# Design review: an antibody Fv against a ChsH2 OB-fold protein

The starting design was an antibody Fv directed at the ChsH2 C-terminal OB-fold domain-containing protein from Clostridiaceae.

Target sequence, possibly one domain of the protein: MNKKGEIFTYTIINVASEEFQDKVPYMVAVVKQGENKIFTRIDNYEEGKEVKIGMEVEFSRIDENGSKLYKFI

Starting design: VH: QVQLQQPGAELVKPGASVKVSCKASGYDITFTYLYWVKQRPGQGLEWIGRIIPVIDETNYNQKFKGKATLTVDKSSSTAYMQLSSLTSEDSAVYYCAINLIPGTNNLRYWGQGTSVTVSS VL: DIVMTQSQKFMSTSVGDRVSVTCKASQNIGLLLAWYQQKPGQSPKALIYSAKKRYSGVPDRFTGSGSGTDFTLTISNVQSEDLAEYFCQQALDEPITFGAGTKLELK

The predicted pose of the binder on its target:
């Protein structure tokens, strides 16, 4: 669980569904951990952060839906 | 504006297959969960499965394994569900639906549905 | 599989009334419950997520409540356009499952 990974691909969502209206912009990404790929949200993305493929991330928390969120180190 | 467009109707023969399309606009289909739902009159709503296009991952309700196959063509922004070995029990309205937020199973946006009729 | 039970298949009401549609989960699902409205010939329309939160454009006369296993959709001041079928859906686990629906009819 507490494993580092890296951004494999991502997009920044600027038009939220109603569930996330307060949280735009937000980032969704595929996090690569060895051979595993996880599609999730990046918990500590802030507007204006320069994001590059290969940036390191680590496990952040499990949200109310049981989803495993990651964050930039 | 997020929209999902499906064909209105498909008439097919028993034993054949049908491929139902779901064309997305107003968002990037790659970074979604895309769901398929069956509705027969009086039978309510049944989840068939979902696909996560960016990682090419599917999960099927056990009831529909071997019956349904989910794919996405990212370049045309179109999801497909193929139903095989059709019987009268497959006659139903089939919806595609999406969720834009990973890890939530809220079917926020729905297509208009495709009525599949299997006639002998 | 998580079974979602809507014990009332039909409910009769009049314009202006307050009506409550109930939904019971076979196990604790926390707040992970959605409500949908479906009118004849139309696709389902999302109303409520996370048990209590309305989507944009959903009138505030629709109120979701409950947690755990027991959930309620309350429609205050029922309007004629609210005459539809209502489905609950658990959002906790795959396979995603729905209640059988409750059809709201005029008296």
């Amino acid at each position: 669980m507490n494993k580092k990974g890296e951004i494999f691909t991502y997009t920044i969502i600027n038009v939220a569904s109603e569930e996330f209206q307060d949280k735009v912009p937000y980032m969704v990404a595929v996090v690569k951990q060895g051979e595993n790929k996880i599609f999730t949200r990046i918990d500590n993305y802030e507007e204006g952060k320069e994001v590059k493929i290969g940036m390191e991330v680590e496990f952040s928390r499990i949200d109310e839906n049981g989803s495993k969120l990651y964050k930039f180190i | 504006q997020v929209q999902l467009q499906q064909p209105g109707a498909e008439l097919v023969k028993p034993g054949a297959s049908v491929k139902v399309s779901c064309k997305a606009s107003g968002y990037d289909i790659t970074f979604t969960y895309l769901y398929w739902v069956k509705q027969r009159p009086g039978q309510g709503l049944e989840w068939i499965g979902r696909i996560i296009p960016v990682i090419d991952e599917t999960n099927y309700n056990q009831k529909f394994k071997g019956k349904a196959t989910l794919t996405v063509d990212k370049s045309s922004s179109t999801a497909y569900m193929q139903l095989s070995s059709l019987t009268s029990e497959d006659s139903a309205v089939y919806y595609c639906a999406i969720n834009l937020i990973p890890g939530t199973n809220n079917l926020r946006y729905w297509g208009q549905g495709t009525s599949v009729t299997v006639s002998s | 599989d998580i079974v979602m039970t809507q014990s009332q298949k039909f409910m009769s009401t009049s314009v202006g009334d307050r009506v409550s549609v109930t939904c019971k989960a076979s196990q604790n699902i926390g707040l992970l419950l959605a409500w949908y409205q479906q009118k004849p010939g139309q696709s389902p329309k999302a109303l409520i997520y996370s048990a209590k939160k309305r989507y944009s454009g959903v009138p505030d006369r629709f109120t979701g409540s409950g947690s755990g296993t027991d959930f309620t959709l309350t429609i205050s001041n029922v309007q004629s356009e609210d005459l539809a079928e209502y489905f609950c859906q658990q959002a906790l686990d795959e396979p995603i499952t729905f209640g059988a629906g409750t059809k709201l009819e005029l008296k």

Heavy F31, Y33, I52, V54, I55 and P102 gathered around target F39, on a face formed by strands. Heavy I101 and R108, along with light Y49, Y55 and S56, met the target loop carrying E18, E19 and F20. Heavy T104 and light L32 rested against target N65 in another loop. Numbering is sequential along each chain.

All structures and effects on binding were computed, not measured.

## Heavy T to N at position 104, light Y to H at position 49

As a result of T to N at heavy position 104 and Y to H at light position 49, predicted affinity held. Heavy N104 only grazed target N65 and S67, and light H49 gave up the tyrosine's contact with target E19. The old contacts therefore seemed dispensable in this combination. The starting design remained the current lead.

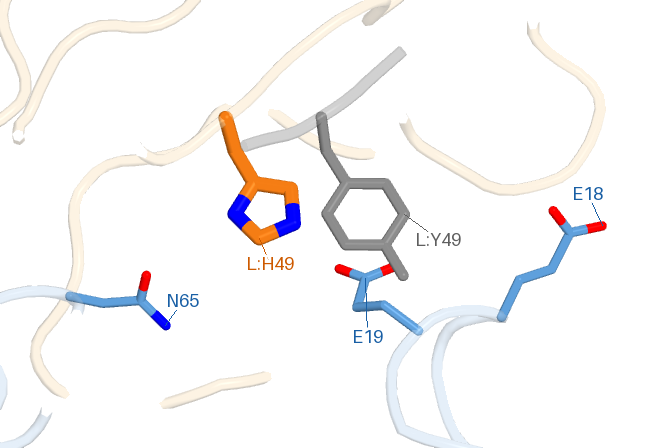
Light Y to H at position 49, with the old side chain gray, the new one orange, and target E18, E19 and N65 blue. Each close-up shows one of several predicted models, with close polar atoms joined by dashes; the text follows the consensus of the predictions, so the two can differ.

## Heavy F to W at position 31, heavy T to N at position 104

Against the current lead, F to W at heavy position 31 with T to N at heavy position 104 was predicted to make a better binder. Heavy W31 covered the same target residues as the phenylalanine: T9, Y10, T11, V28 and F39. Heavy N104 again made only light contact, while heavy R108 gained a salt bridge to target E19 and heavy L100 reached target S17. The larger ring may have covered the strands more fully, although it was never tested alone. Both replacements were carried forward.

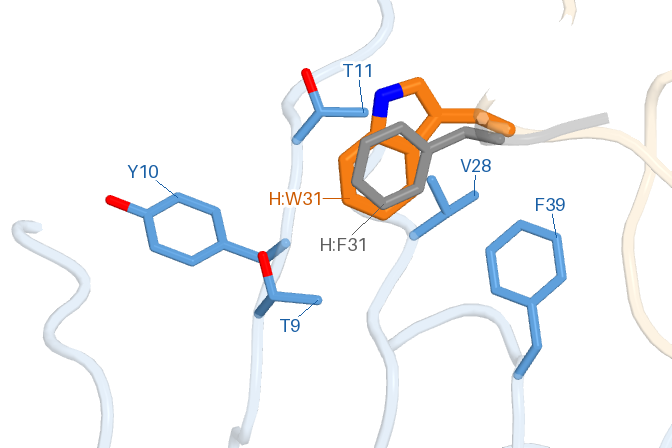
Heavy F to W at position 31, with target T9, Y10, T11, V28 and F39.

## Heavy T to L at position 32, heavy R to D at position 108

Given T to L at heavy position 32 and R to D at heavy position 108, the Fv was expected to bind worse. Heavy L32 lost a glancing contact with target F39, and heavy D108 lost the salt bridge to target E19. Reversing a charge beside an acidic loop was a plausible cause, but this mutant could not separate the two replacements. Neither was kept.

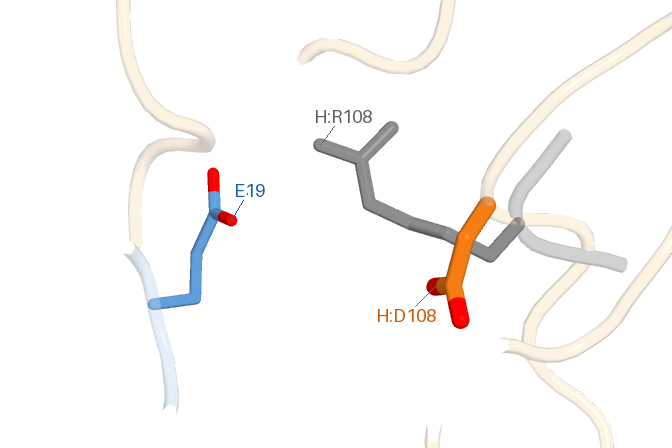
Heavy R to D at position 108, with target E19.

## Heavy I to L at position 55, light K to N at position 53

The prediction for I to L at heavy position 55 with K to N at light position 53 was an improvement. In the current lead, heavy I55 had touched target V30 and K37; leucine, which branches farther from the backbone, also reached F39. Light N53 gave up a salt bridge to target E64. Better hydrophobic packing may have outweighed that loss, or the bridge may have been worth little. This mutant became the current lead.

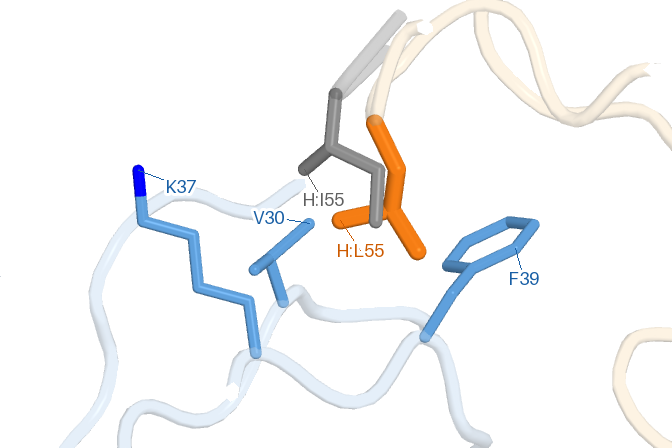
Heavy I to L at position 55, with target V30, K37 and F39.

## Heavy I to N at position 101

As a result of I to N at heavy position 101, predicted affinity decreased. The asparagine stayed against target F20 and added hydrogen bonds to target S17, E19 and Y26. However, target E19 lost both its salt bridge to heavy R108 and its contact with light Y55. The new bonds probably did not repay those losses and the cost of stripping water from an amide. The replacement was dropped.

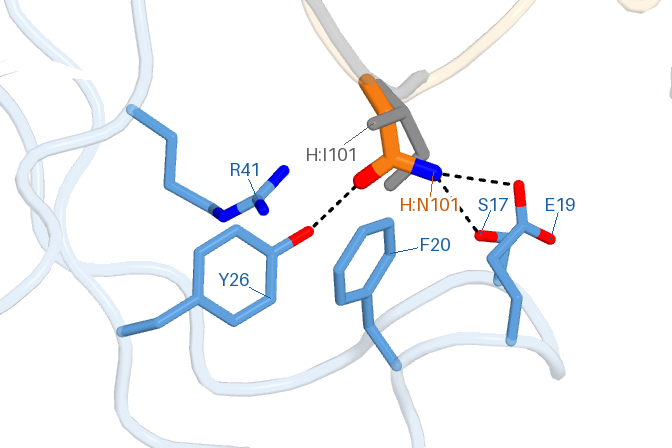
Heavy I to N at position 101, with target S17, E19, F20 and Y26.

## Heavy Y to Q at position 27, heavy Y to L at position 109

Compared with the current lead, Y to Q at heavy position 27 with Y to L at heavy position 109 was predicted to leave a poorer binder. Heavy Y27 had brushed target I13 and V15, and heavy Y109 had rested on target S17. Neither new side chain held a contact, suggesting that a tyrosine's reach mattered at one or both sites. Both tyrosines stayed.

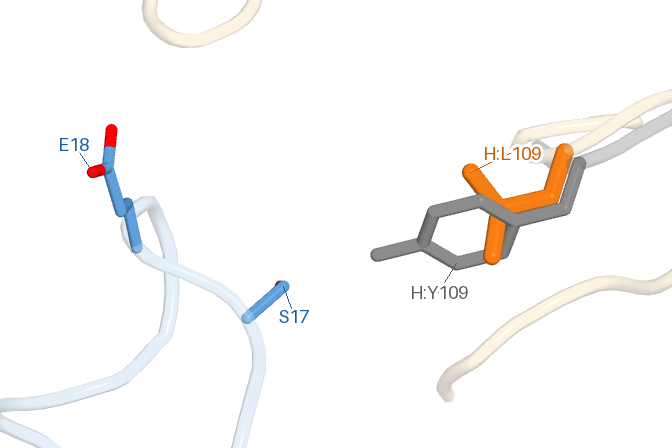
Heavy Y to L at position 109, with target S17 and E18.

## Heavy V to P at position 54, light S to N at position 50

With V to P at heavy position 54 and S to N at light position 50, the Fv was expected to bind less well. Heavy P54 kept target F39 but lost V30, while light N50 preserved the hydrogen bond to target N65. Heavy N104 also lost a backbone hydrogen bond to target S67. Thinner coverage of the strands may have contributed, and the mutant was set aside.

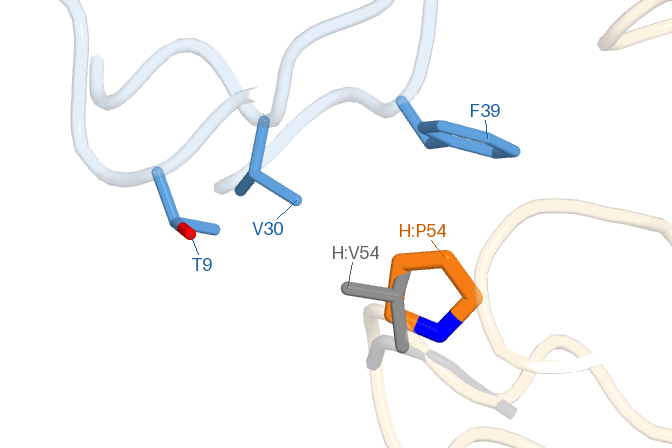
Heavy V to P at position 54, with target T9, V30 and F39.

## Heavy G to P at position 103, light S to T at position 50

For G to P at heavy position 103 with S to T at light position 50, the computed result was a setback. Light T50 still bonded to target N65. Heavy P103 kept the glycine's backbone hydrogen bond to target S67 and added packing against T40 and S67, but heavy P102 and N104 lost their own bonds to S67. The rigid proline may have gained contact at its neighbours' expense. Neither replacement was kept.

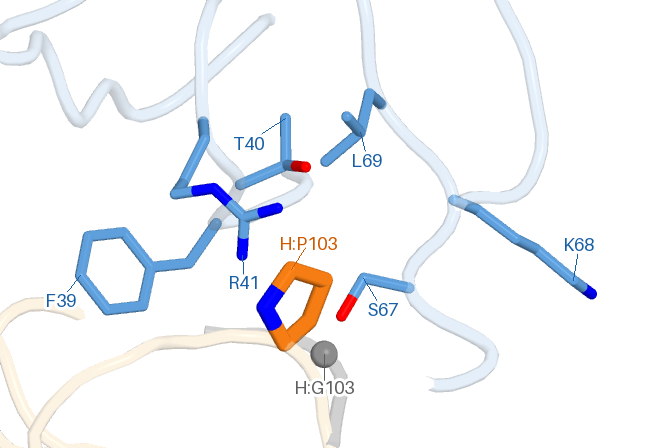
Heavy G to P at position 103, with target F39, T40, R41 and S67.

## Heavy I to F at position 101

Following I to F at heavy position 101, predicted affinity fell. The ring touched target Y26 and R41 in addition to F20, yet heavy P102 lost its backbone hydrogen bond to target S67. Phenylalanine was perhaps too bulky to fit without shifting the binder's loop. The current lead stood.

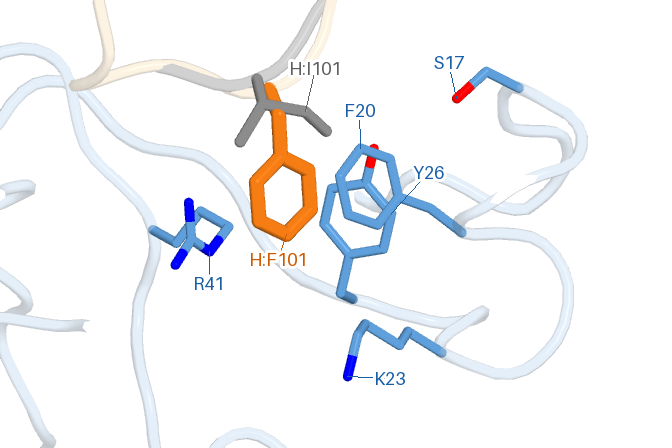
Heavy I to F at position 101, with target F20, Y26 and R41.

## Heavy W to S at position 31, heavy P to I at position 102

Against the current lead, W to S at heavy position 31 with P to I at heavy position 102 was predicted to make a far poorer binder. The small serine merely skimmed target I13 and F39, abandoning the tryptophan's broad footprint. Heavy I102 still lay against target V28, F39 and T40, but both it and heavy N104 lost backbone hydrogen bonds to target S67. Either kind of loss could have been costly, and both replacements were discarded.

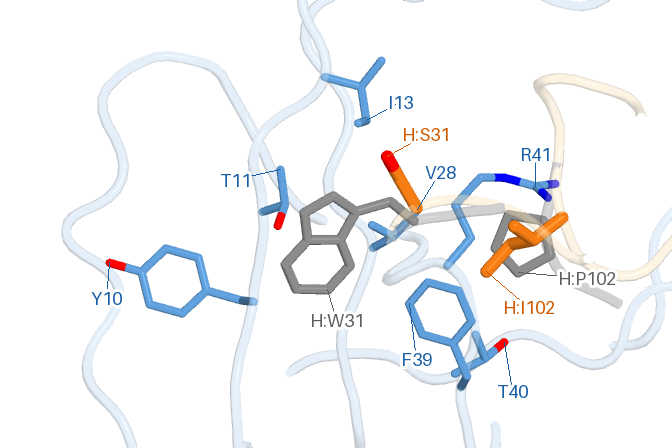
Heavy P to I at position 102 and W to S at position 31, with target Y10, T11, V28, F39 and T40.

## Heavy G to P at position 103, light Y to T at position 55

Given G to P at heavy position 103 and Y to T at light position 55, the Fv was expected to bind about as well as before. The proline's neighbours again lost their bonds to target S67, and light T55 scarcely reached target E19, where the tyrosine had packed. This time heavy L100 gained contact with target A16 and a backbone hydrogen bond to target Y26, which may have compensated. The current lead was unchanged.

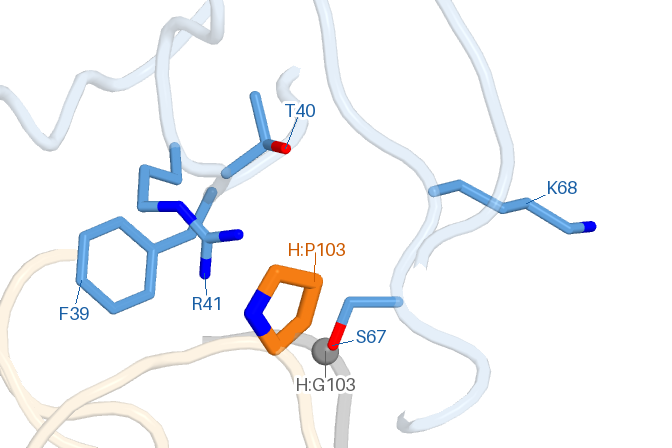
Heavy G to P at position 103, with target T40, R41, S67 and K68.

## Heavy Y to L at position 27, heavy I to Y at position 52

The prediction for Y to L at heavy position 27 with I to Y at heavy position 52 was a large setback. Heavy L27 lost faint contacts with target I13 and V15. Heavy Y52 still met target F39, but heavy L55 no longer did, and heavy N104 lost its bond to target S67. Crowding around F39 was a possible cause, though the contacts did not fully explain so large a drop. Neither replacement was kept.

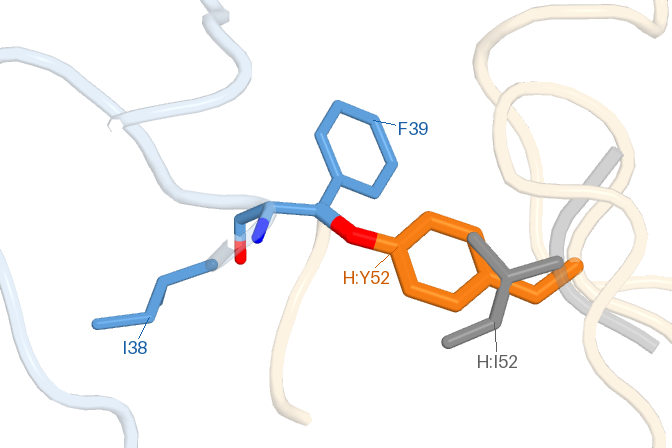
Heavy I to Y at position 52, with target I38 and F39.

## Heavy I to D at position 101, heavy R to D at position 108

After I to D at heavy position 101 and R to D at heavy position 108, modelled affinity stayed about level. Heavy D101 remained against target F20 and formed a salt bridge with target R41, while heavy D108 forfeited the bridge to target E19. Both aspartates sat near the like charge of target E19, and heavy D101 was also near target D63. The new bridge may have offset these penalties. The current lead was retained.

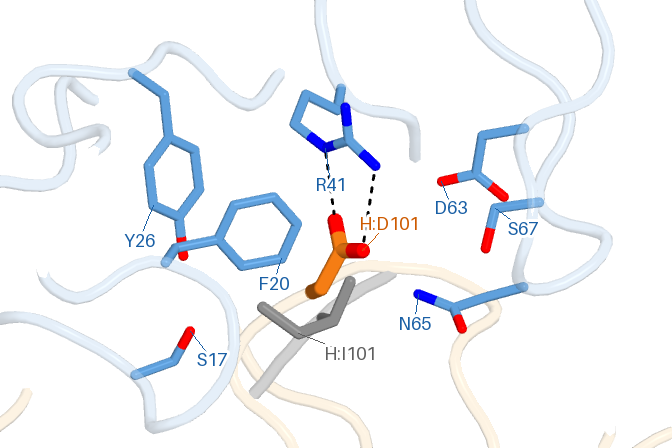
Heavy I to D at position 101, with target F20, R41 and D63.

## Heavy R to D at position 108

Relative to the current lead, R to D at heavy position 108 alone was predicted to leave a far poorer binder. The salt bridge to target E19 disappeared, and the aspartate found no stable partner. This suggested that the arginine was an important anchor, and that heavy D101 had made up for its absence in the previous mutant. The arginine stayed.

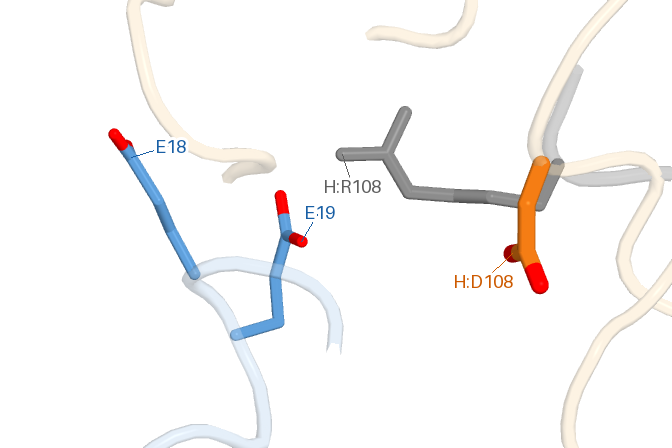
Heavy R to D at position 108, with target E18 and E19.

## Heavy I to T at position 101

Given I to T at heavy position 101, the Fv was expected to bind worse. Isoleucine had packed against target F20, whereas threonine only grazed F20 and R41, and light Y55 lost contact with target E19. The smaller, more polar side chain probably left the site underfilled. It was not adopted.

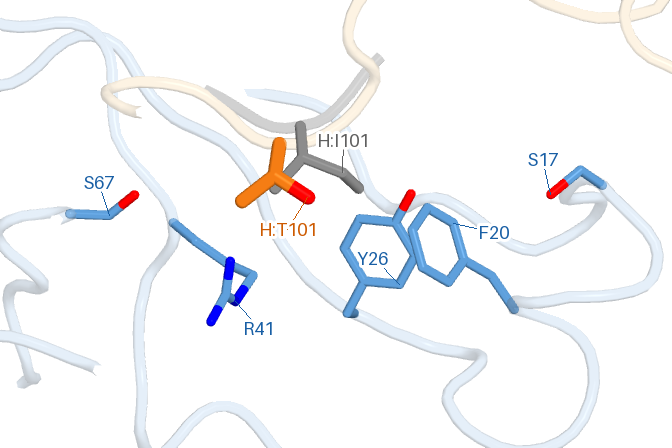
Heavy I to T at position 101, with target F20, Y26 and R41.

## Heavy I to L at position 101

For I to L at heavy position 101, the computed result was an improvement. Leucine kept target F20 and added Y26, while heavy Y27 settled against target I13 and heavy R108 added packing to its bridge with target E19. Phenylalanine had also reached Y26, but leucine did so without costing a backbone bond to target S67, so its advantage probably lay in shape. This mutant became the current lead.

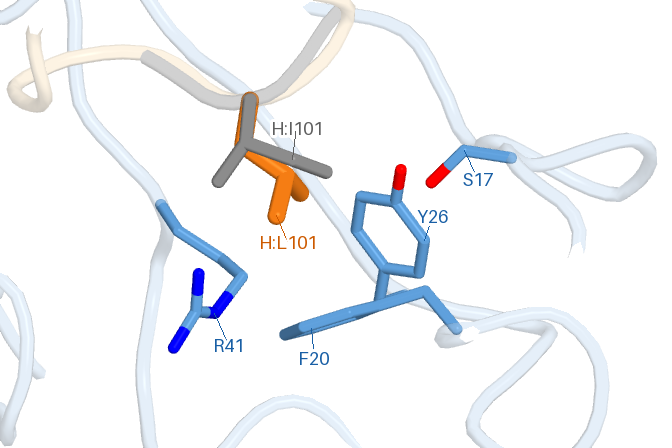
Heavy I to L at position 101, with target S17, F20, Y26 and R41.

## The final design and what the target wants

That last mutant was the best overall. It carried heavy F to W at position 31, I to L at positions 55 and 101, and T to N at position 104, plus light K to N at position 53. It was predicted to bind far better than the start, with moderate confidence in the modelled interface.

Final design: VH: QVQLQQPGAELVKPGASVKVSCKASGYDITWTYLYWVKQRPGQGLEWIGRIIPVLDETNYNQKFKGKATLTVDKSSSTAYMQLSSLTSEDSAVYYCAINLLPGNNNLRYWGQGTSVTVSS VL: DIVMTQSQKFMSTSVGDRVSVTCKASQNIGLLLAWYQQKPGQSPKALIYSAKNRYSGVPDRFTGSGSGTDFTLTISNVQSEDLAEYFCQQALDEPITFGAGTKLELK

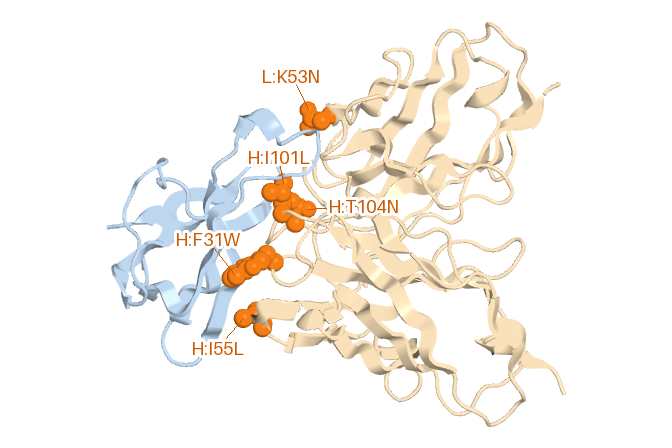
The whole final complex, with the target pale blue, the binder pale orange and side chains that differ from the start as orange spheres.

On the strands around target F39, the predictions favored hydrophobic coverage: a large aromatic at heavy 31, aliphatic side chains at heavy 52, 54 and 55, and proline at heavy 102. These preferences came from paired replacements, so each remained tentative. Single replacements gave firmer support to leucine at heavy 101, against target F20 and Y26, and arginine at heavy 108, opposite target E19. The favored design also kept backbone hydrogen bonds from heavy 102 through 104 to target S67, and tyrosines at heavy 27 and 109.

The predictions argued against phenylalanine or small neutral polar residues at heavy 101, and against aspartate at heavy 108 unless aspartate at heavy 101 accompanied it. They also disfavored mutants that shrank heavy 31, enlarged heavy 52 or put proline at heavy 54. Added contacts brought no predicted gain when they cost the salt bridge to target E19 or backbone bonds to target S67.